# Nanobody mutations against a PAAR domain-containing protein

The target is a PAAR domain-containing protein from Morganellaceae: MMRATVLGKKIGLHNDKTTTGATCLASILTVTNEGISILRLGDKTTRCPVCNEEGTIVTGEQGMILDGQKIAVEGSIVQCGCSYGKNRVTC

The starting binder is a nanobody: QVQLQESGGGLVQPGGSLRLSCAASGFTLSDYAMGWVRQAPGEGREWVSAIFLGESLQYYADSVKGRFTIARDNVKNTLYLLMDSLKSDDTAVYYCARSDRGIFSPRGEPDYWGQGTQVTVSS

Co-folded model of the target and the binder:
């Protein structure tokens, strides 16, 4: 699978893991990278395995706006119960 | 000097297939978000499909998902829309369209579009 990049950063995709082991969940289904939906700022994760709280992707890449919201990329911060900046999208 | 020239429209029966082509000049297709917008009589324009960031990212409207396929040939600088299982609701003028590479919304206006090619699906 060829994962797209924006400004040298890999784009986040549905079911990507976070650094703490949560799973990222895309909210829109109509834009895909080879059939896999794109993650954006504001998208949720499953409960973080470290803190047991649902995560939200809170940083994005301004280089691509998808239906009014920045895309998420590798390293985008996931806000959950952990220290801010610890939990991040991995690609 | 930017030009988009559509072709391949026509009259088909329901269930039929067509391939639309869009020859681009004055720019390189792969540098932009490219796609197809259609307009039926008495209706607004809607994006039906788009392709971005090379060929990795694709958009399809729910009404055409699974039936239409967007493709690009960078050597010929040509965009295609492969349309299968056509329905009467697909009757429209189809425009090849260009948008900024970094911004896409299904409800957004393209920067450029061509003259259009008529697709009519009629029994």
């Amino acid at each position: 699978m060829m994962r797209a990049t924006v400004l040298g950063k890999k784009i986040g995709l549905h079911n990507d893991k976070t650094t703490t082991g949560a799973t990222c969940l895309a909210s829109i289904l109509t834009v895909t990278n080879e059939g896999i939906s794109i993650l954006r700022l504001g998208d949720k994760t499953t409960r973080c395995p470290v803190c047991n709280e649902e995560g939200t992707i809170v940083t994005g890449e301004q280089g691509m706006i998808l239906d009014g919201q920045k895309i998420a990329v590798e390293g985008s911060i996931v806000q959950c119960g952990c220290s801010y900046g610890k939990n991040r999208v991995t690609c | 000097q930017v030009q988009l020239q559509e072709s391949g429209g026509g009259l088909v029966q329901p269930g039929g297939s067509l391939r639309l082509s869009c020859a681009a000049s004055g720019f390189t297709l792969s540098d932009y978000a490219m796609g197809w917008v259609r307009q039926a009589p008495g209706e607004g324009r809607e994006w039906v499909s788009a392709i971005f960031l090379g060929e990795s990212l694709q958009y399809y409207a729910d009404s055409v998902k699974g039936r239409f396929t967007i493709a690009r040939d960078n050597v010929k600088n040509t965009l295609y829309l492969l349309m299968d299982s056509l329905k009467s609701d697909d009757t429209a003028v189809y425009y090849c369209a260009r948008s900024d590479r970094g911004i896409f919304s299904p409800r957004g206006e393209p920067d450029y579009w061509g003259q259009g090619t008529q697709v009519t699906v009629s029994s």

The site combines a target strand, Val31 to Asn33, with loops carrying Ala4, Val6 and Gly63 to Asp67. The nanobody's second binding loop, CDR2, lies along the strand, while its third, CDR3, meets target Ile65 and Asp67. Residues are numbered sequentially, not by an antibody scheme.

All structures and binding effects here are computed rather than measured. Each step mutates the running best, and its mutations carry forward only if predicted binding improves.

1. What do p.Ser56Lys and p.Leu57Tyr do in CDR2? The variant is predicted to bind far worse. Binder Ser56 makes backbone hydrogen bonds to target Asn33 and Glu34, and Leu57 nestles among target Ile11, Asn33, Ile38 and Met64. The larger replacements may crowd this area, but the variant cannot be placed reliably on the target.

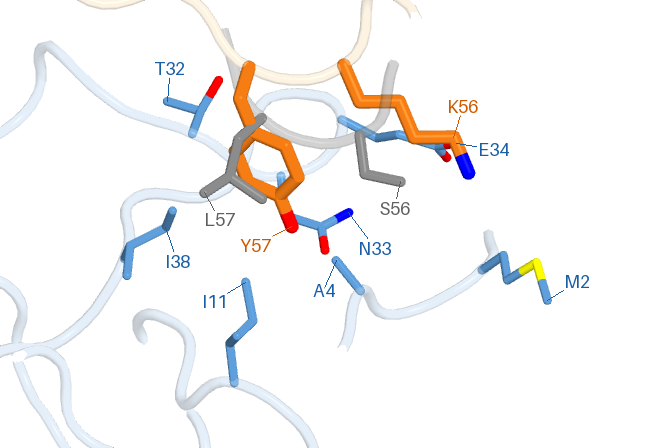
Mutations p.Ser56Lys and p.Leu57Tyr, with old side chains gray, new ones orange, and target residues including Asn33, Glu34 and Ile38 blue. In every panel, a dashed line is a polar contact in that particular model; a bond that most other predictions lack is treated as absent in the text.

2. How does p.Phe52Ile fare in the same loop? It is expected to help, and joins the running best. Phenylalanine only grazes target Val31, whereas isoleucine rests against Val31, Met64 and Leu66, and binder Leu57 gains contact with Val31 too. A branched chain seems to fit this hydrophobic patch better than a flat ring.

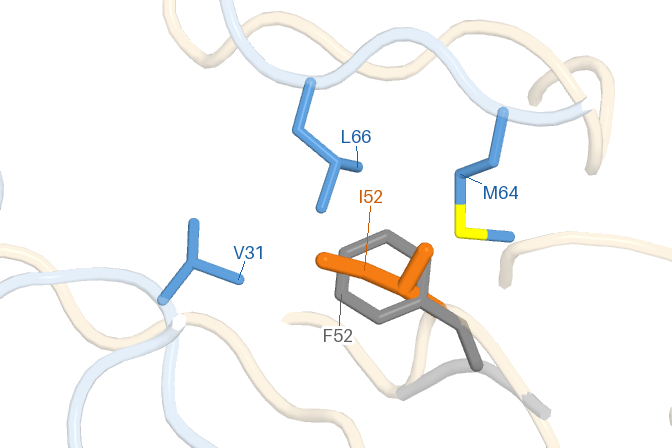
Mutation p.Phe52Ile with target Val31, Met64 and Leu66.

3. What comes of p.Gly102Leu in CDR3? Predicted binding is about the same, so glycine stays. Either residue forms a backbone hydrogen bond with target Ile65, and the added side chain finds no steady partner. Binder Ser56 trades its backbone bond to target Glu34 for one to Asn33.

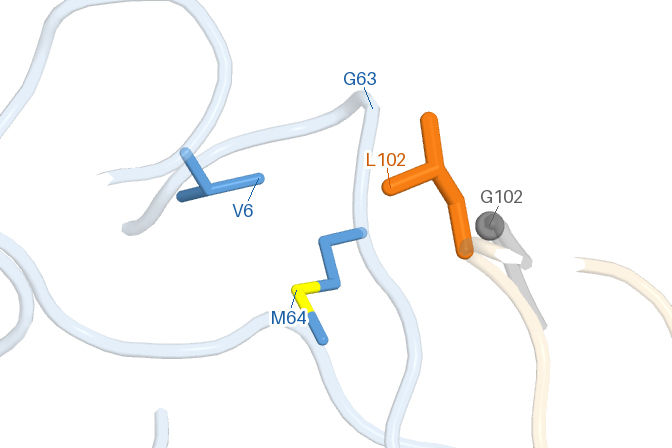
Mutation p.Gly102Leu with target Val6, Gly63 and Met64.

4. What happens with p.Leu57Val in CDR2 and p.Ile103Val in CDR3? This variant is predicted to bind better and becomes the running best. Binder residue 57 keeps target Asn33 and exchanges Val31 for Ile38, while residue 103 still only brushes target Ile65. Valine may sit more comfortably beside the strand, but neither mutation can take the credit alone.

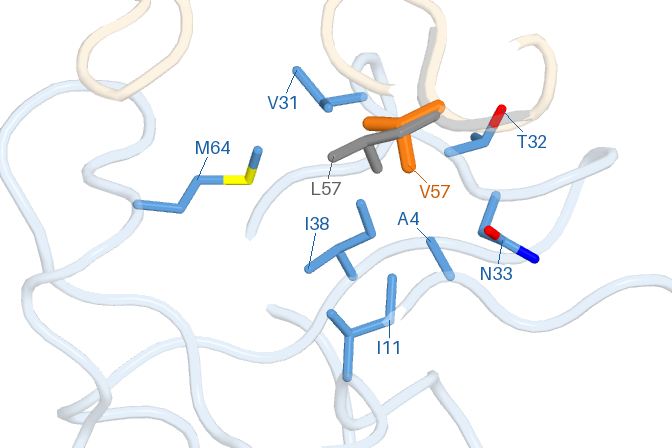
Mutation p.Leu57Val with target residues including Val31, Asn33 and Ile38.

5. Does p.Ser99Gln in CDR3 make a difference? The longer polar side chain is expected to help, and it is carried forward. Neither residue touches the target consistently, and binder Leu53 loses contact with target Met64, so the contacts do not explain the gain.

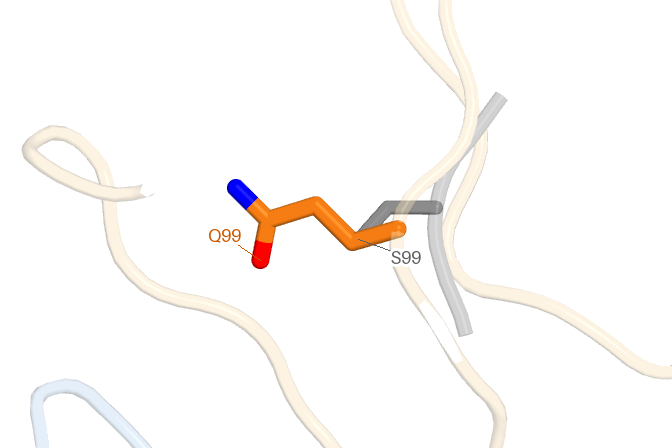
Mutation p.Ser99Gln, with no target residue close enough to draw.

6. What about adding charges with p.Ser56Arg and p.Gly102Asp? Together they are expected to hurt badly. Arginine reaches target Met2 but gives up serine's hydrogen bond to Asn33 and its packing against Glu34, and binder Phe104 leaves target Val31. Both mutated positions keep their backbone bonds. The lost contacts or an unpaired charge could be responsible.

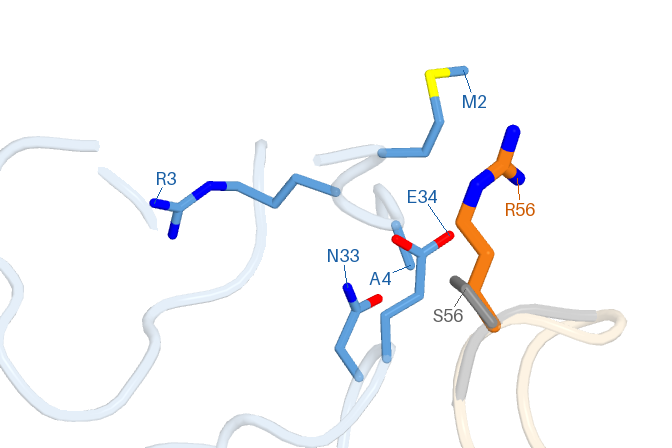
Mutation p.Ser56Arg with target residues including Met2, Asn33 and Glu34.

7. How does CDR3 respond to p.Phe104Asn? The design is predicted to bind far worse. Phenylalanine lies against target Val31 while its backbone bonds to Ile65 and Asp67. Asparagine replaces all this with a hydrogen bond to the target's Gly63 backbone, and CDR2 packing shifts as well. The hydrophobic ring may help seat the whole nanobody.

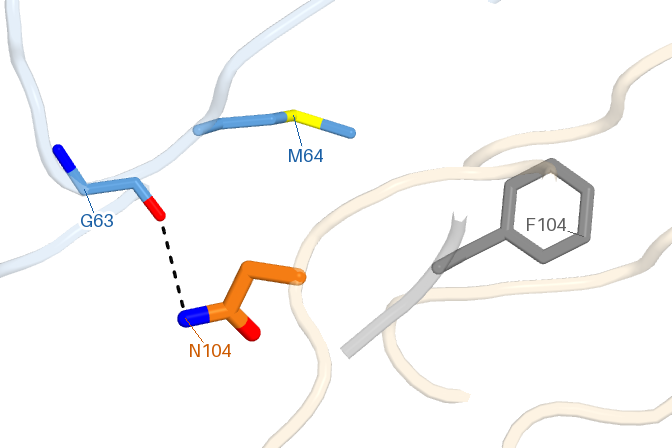
Mutation p.Phe104Asn with target Gly63 and Met64, the old binder laid onto the new pose.

8. What does p.Leu53Val do in CDR2? Although only a carbon is removed, it is expected to hurt greatly. Leucine touches target Ala4 and Val6, whereas valine touches Val6 and Met64. Both side chains are hydrophobic, which suggests that leucine's reach and shape matter.

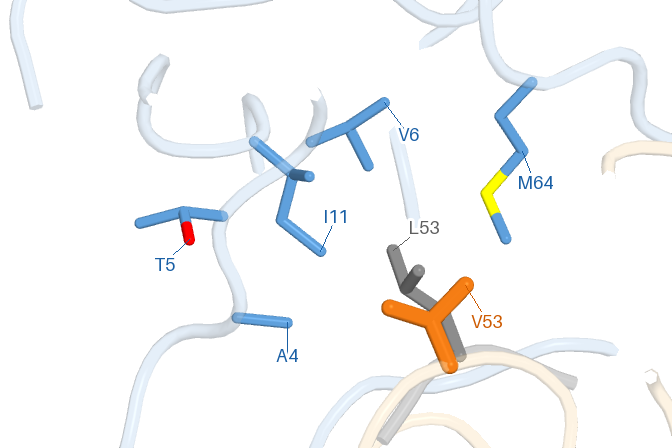
Mutation p.Leu53Val with target residues including Ala4, Val6 and Met64.

9. What if two side chains trade places, through p.Ile52Val and p.Val57Ile? The result is predicted to bind worse. Binder residue 52 keeps target Met64 but loses Val31, while residue 57 adds target Ala4 and Ile11. Binder Leu53 moves from target Ala4 and Val6 to Met64, so these neighbours may compete for space.

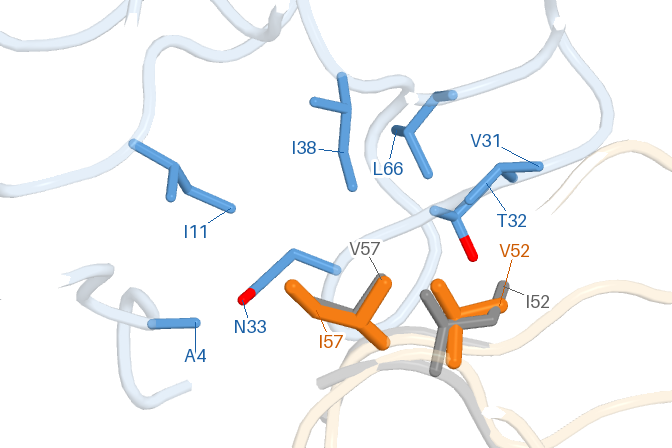
Mutations p.Ile52Val and p.Val57Ile with target residues including Ala4, Ile11, Val31 and Ile38.

10. How does an aromatic ring fare with p.Leu53Trp? It is expected to hurt severely. Tryptophan keeps target Val6 and reaches Met64 and Ile71, but loses Ala4, and binder Ile52 comes away from target Met64. With valine also doing poorly, the position appears to need a particular fit rather than more bulk.

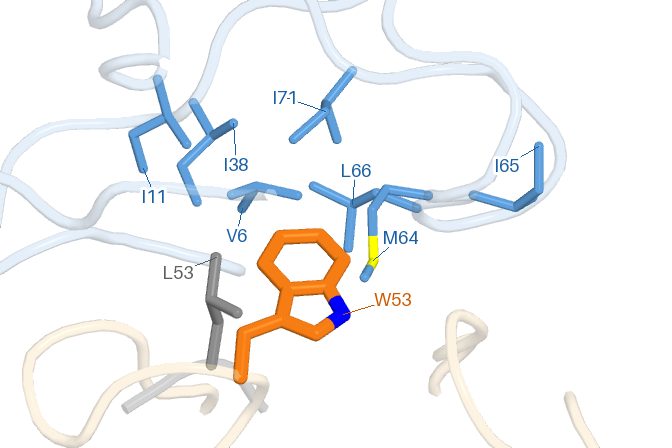
Mutation p.Leu53Trp with target residues including Val6, Met64 and Ile71.

11. What follows from pairing p.Leu53Tyr with p.Val103Trp? This nanobody is predicted to bind far worse. In the running best, Leu53 meets target Ala4 and Val6, and Val103 skims target Met64 and Ile65. The rings may be too bulky, though the modelled complex is too uncertain to show their contacts.

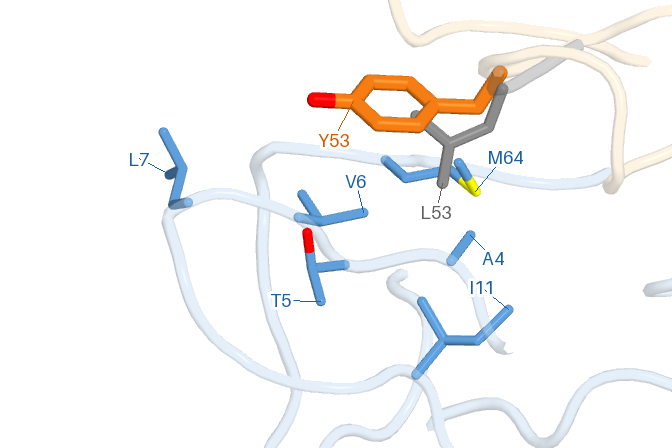
Mutation p.Leu53Tyr with target residues including Ala4, Val6 and Met64.

12. How do the adjacent mutations p.Phe104Tyr and p.Ser105Arg turn out? They are expected to hurt a great deal. Tyrosine keeps the backbone bond to target Ile65 but moves from Val31 to Met64, and arginine lies against Ile65. Both positions lose their hydrogen bonds to target Asp67, and arginine forms no salt bridge with it despite the opposite charge. Binder Gly102 also loses its bond to target Ile65.

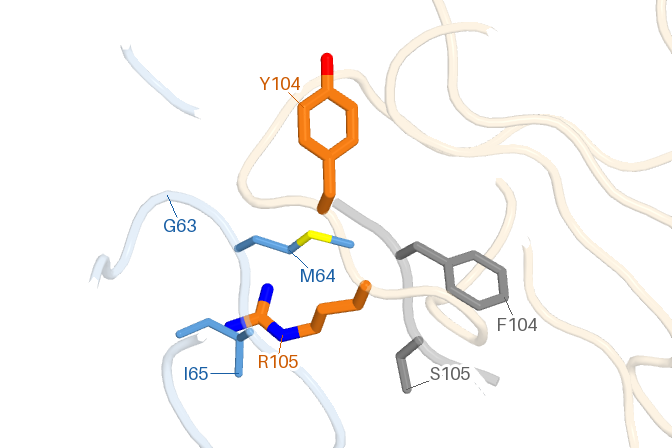
Mutations p.Phe104Tyr and p.Ser105Arg with target Gly63, Met64 and Ile65, the old binder laid onto the new pose.

13. What if p.Phe104Gly removes the side chain? The variant is predicted to bind much worse. Glycine makes only faint contact with target Gly63, Met64 and Ile65. The packing against target Val31 goes, as do the backbone bonds to Ile65 and Asp67, suggesting that the ring holds the loop's backbone in position.

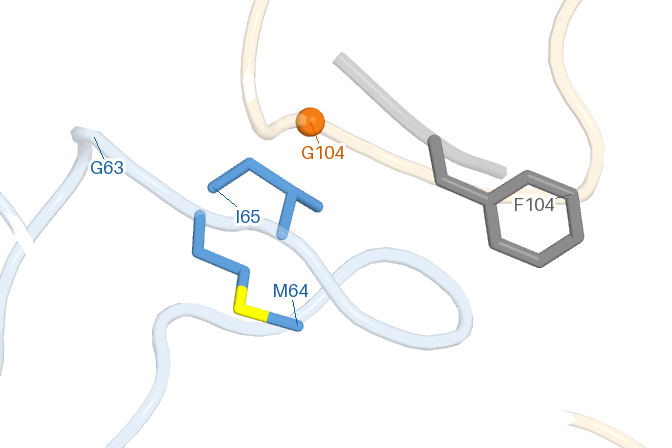
Mutation p.Phe104Gly with target Gly63, Met64 and Ile65, the old binder laid onto the new pose.

14. What is the effect of p.Tyr59Thr in CDR2? It is expected to hurt. Tyrosine covers target Thr30 and Val31, while threonine keeps Val31 and hydrogen-bonds to the Thr30 backbone. That bond apparently does not make up for the ring's broad surface.

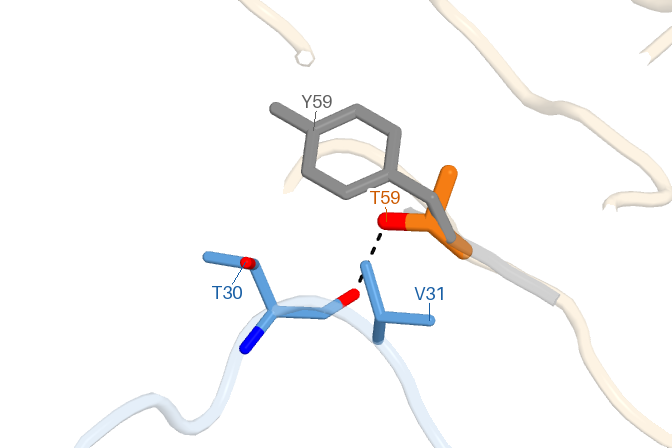
Mutation p.Tyr59Thr with target Thr30 and Val31.

15. Where do p.Gln58Lys in CDR2 and p.Ser105Gly in CDR3 leave the design? It is predicted to bind worse. Lysine preserves the backbone bond to target Thr32, but glycine lacks serine's hydroxyl and loses the hydrogen bond to target Asp67. Binder Phe104 also slips off target Val31. A looser CDR3 is plausible, though lysine may contribute.

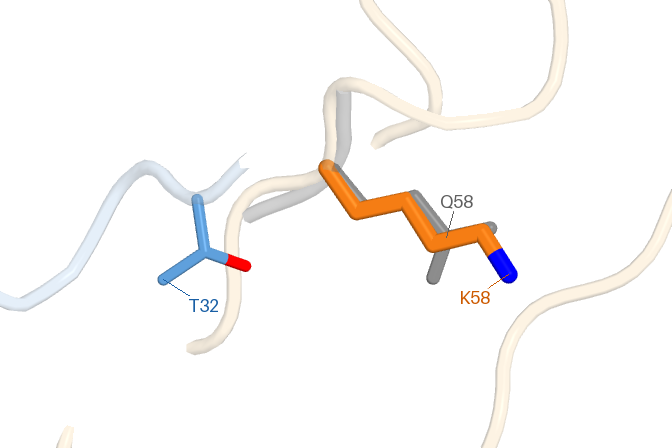
Mutation p.Gln58Lys with target Thr32.

16. Does the negative charge of p.Val103Glu matter? It is expected to make little difference, and valine stays. Valine only brushes target Met64 and Ile65, while glutamate settles against Ile65. This CDR3 position may be exposed enough to leave the charge in water.

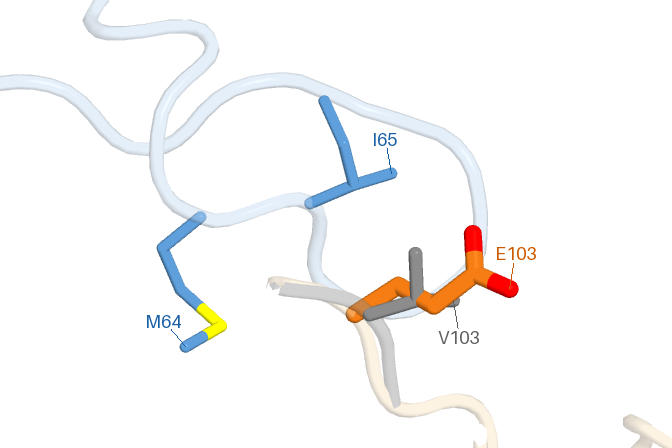
Mutation p.Val103Glu with target Met64 and Ile65.

17. What do p.Tyr59Ser and p.Phe104Leu do together? The pair is expected to hurt sharply. It removes the binder rings that meet target Val31 from CDR2 and CDR3, which may leave too little hydrophobic contact. No dependable arrangement emerges for this complex, so the new contacts are unknown.

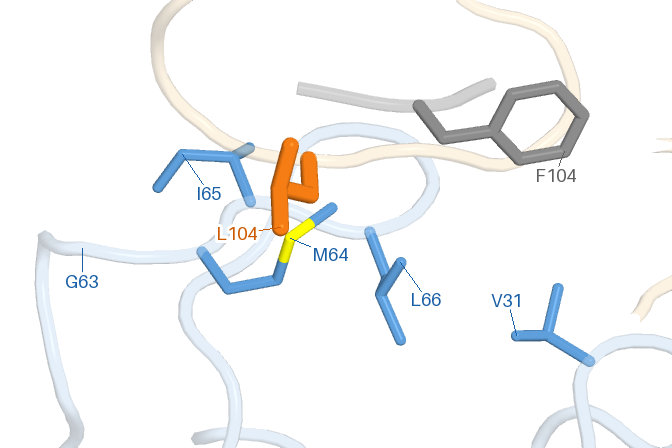
Mutation p.Phe104Leu with target residues including Val31, Met64 and Ile65, the variant laid onto the earlier design's pose.

The best design overall comes from step 5 and carries p.Phe52Ile, p.Leu57Val, p.Ser99Gln and p.Ile103Val. It is predicted to bind far better than the start, with moderate confidence in its modelled interface.

Its sequence is: QVQLQESGGGLVQPGGSLRLSCAASGFTLSDYAMGWVRQAPGEGREWVSAIILGESVQYYADSVKGRFTIARDNVKNTLYLLMDSLKSDDTAVYYCARQDRGVFSPRGEPDYWGQGTQVTVSS

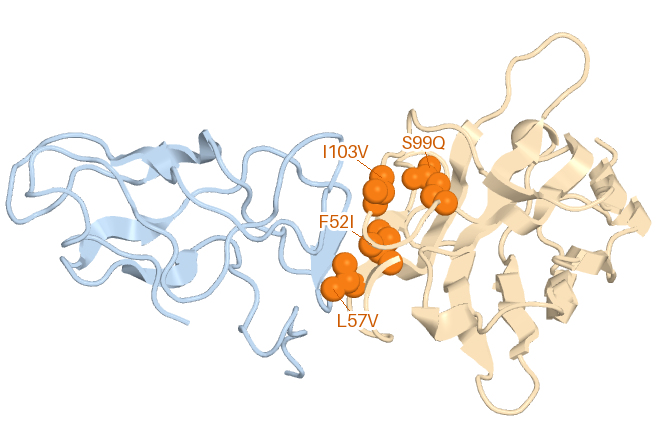
The final complex, with the target pale blue, the binder pale orange and side chains that differ from the start as orange spheres.

For this target, the predictions favor closely fitted hydrophobic side chains in CDR2: Ile52 against target Val31 and Met64, Leu53 against target Ala4 and Val6, and a compact Val57 beside target Asn33 and Ile38. They also favor the binder's aromatic Tyr59 and Phe104 around target Val31.

Hydrogen bonds frame that packing. The backbones of binder Ser56 and Gln58 pair with target Glu34 and Thr32, and those of binder Gly102 and Phe104 with the target's Ile65 to Asp67 stretch. Small hydroxyl side chains appear to suit binder positions 56 and 105, facing target Asn33 and Asp67, and binder Arg107 adds a salt bridge to the latter. Glutamine is favored at binder position 99, for reasons the contacts leave open.

The binder's Gly102 can become leucine, or its Val103 glutamate, with little predicted change. The predictions argue against resizing Leu53, replacing Phe104 or shrinking Tyr59 and, on the evidence of paired mutations only, against long, positively charged side chains at 56 and 105.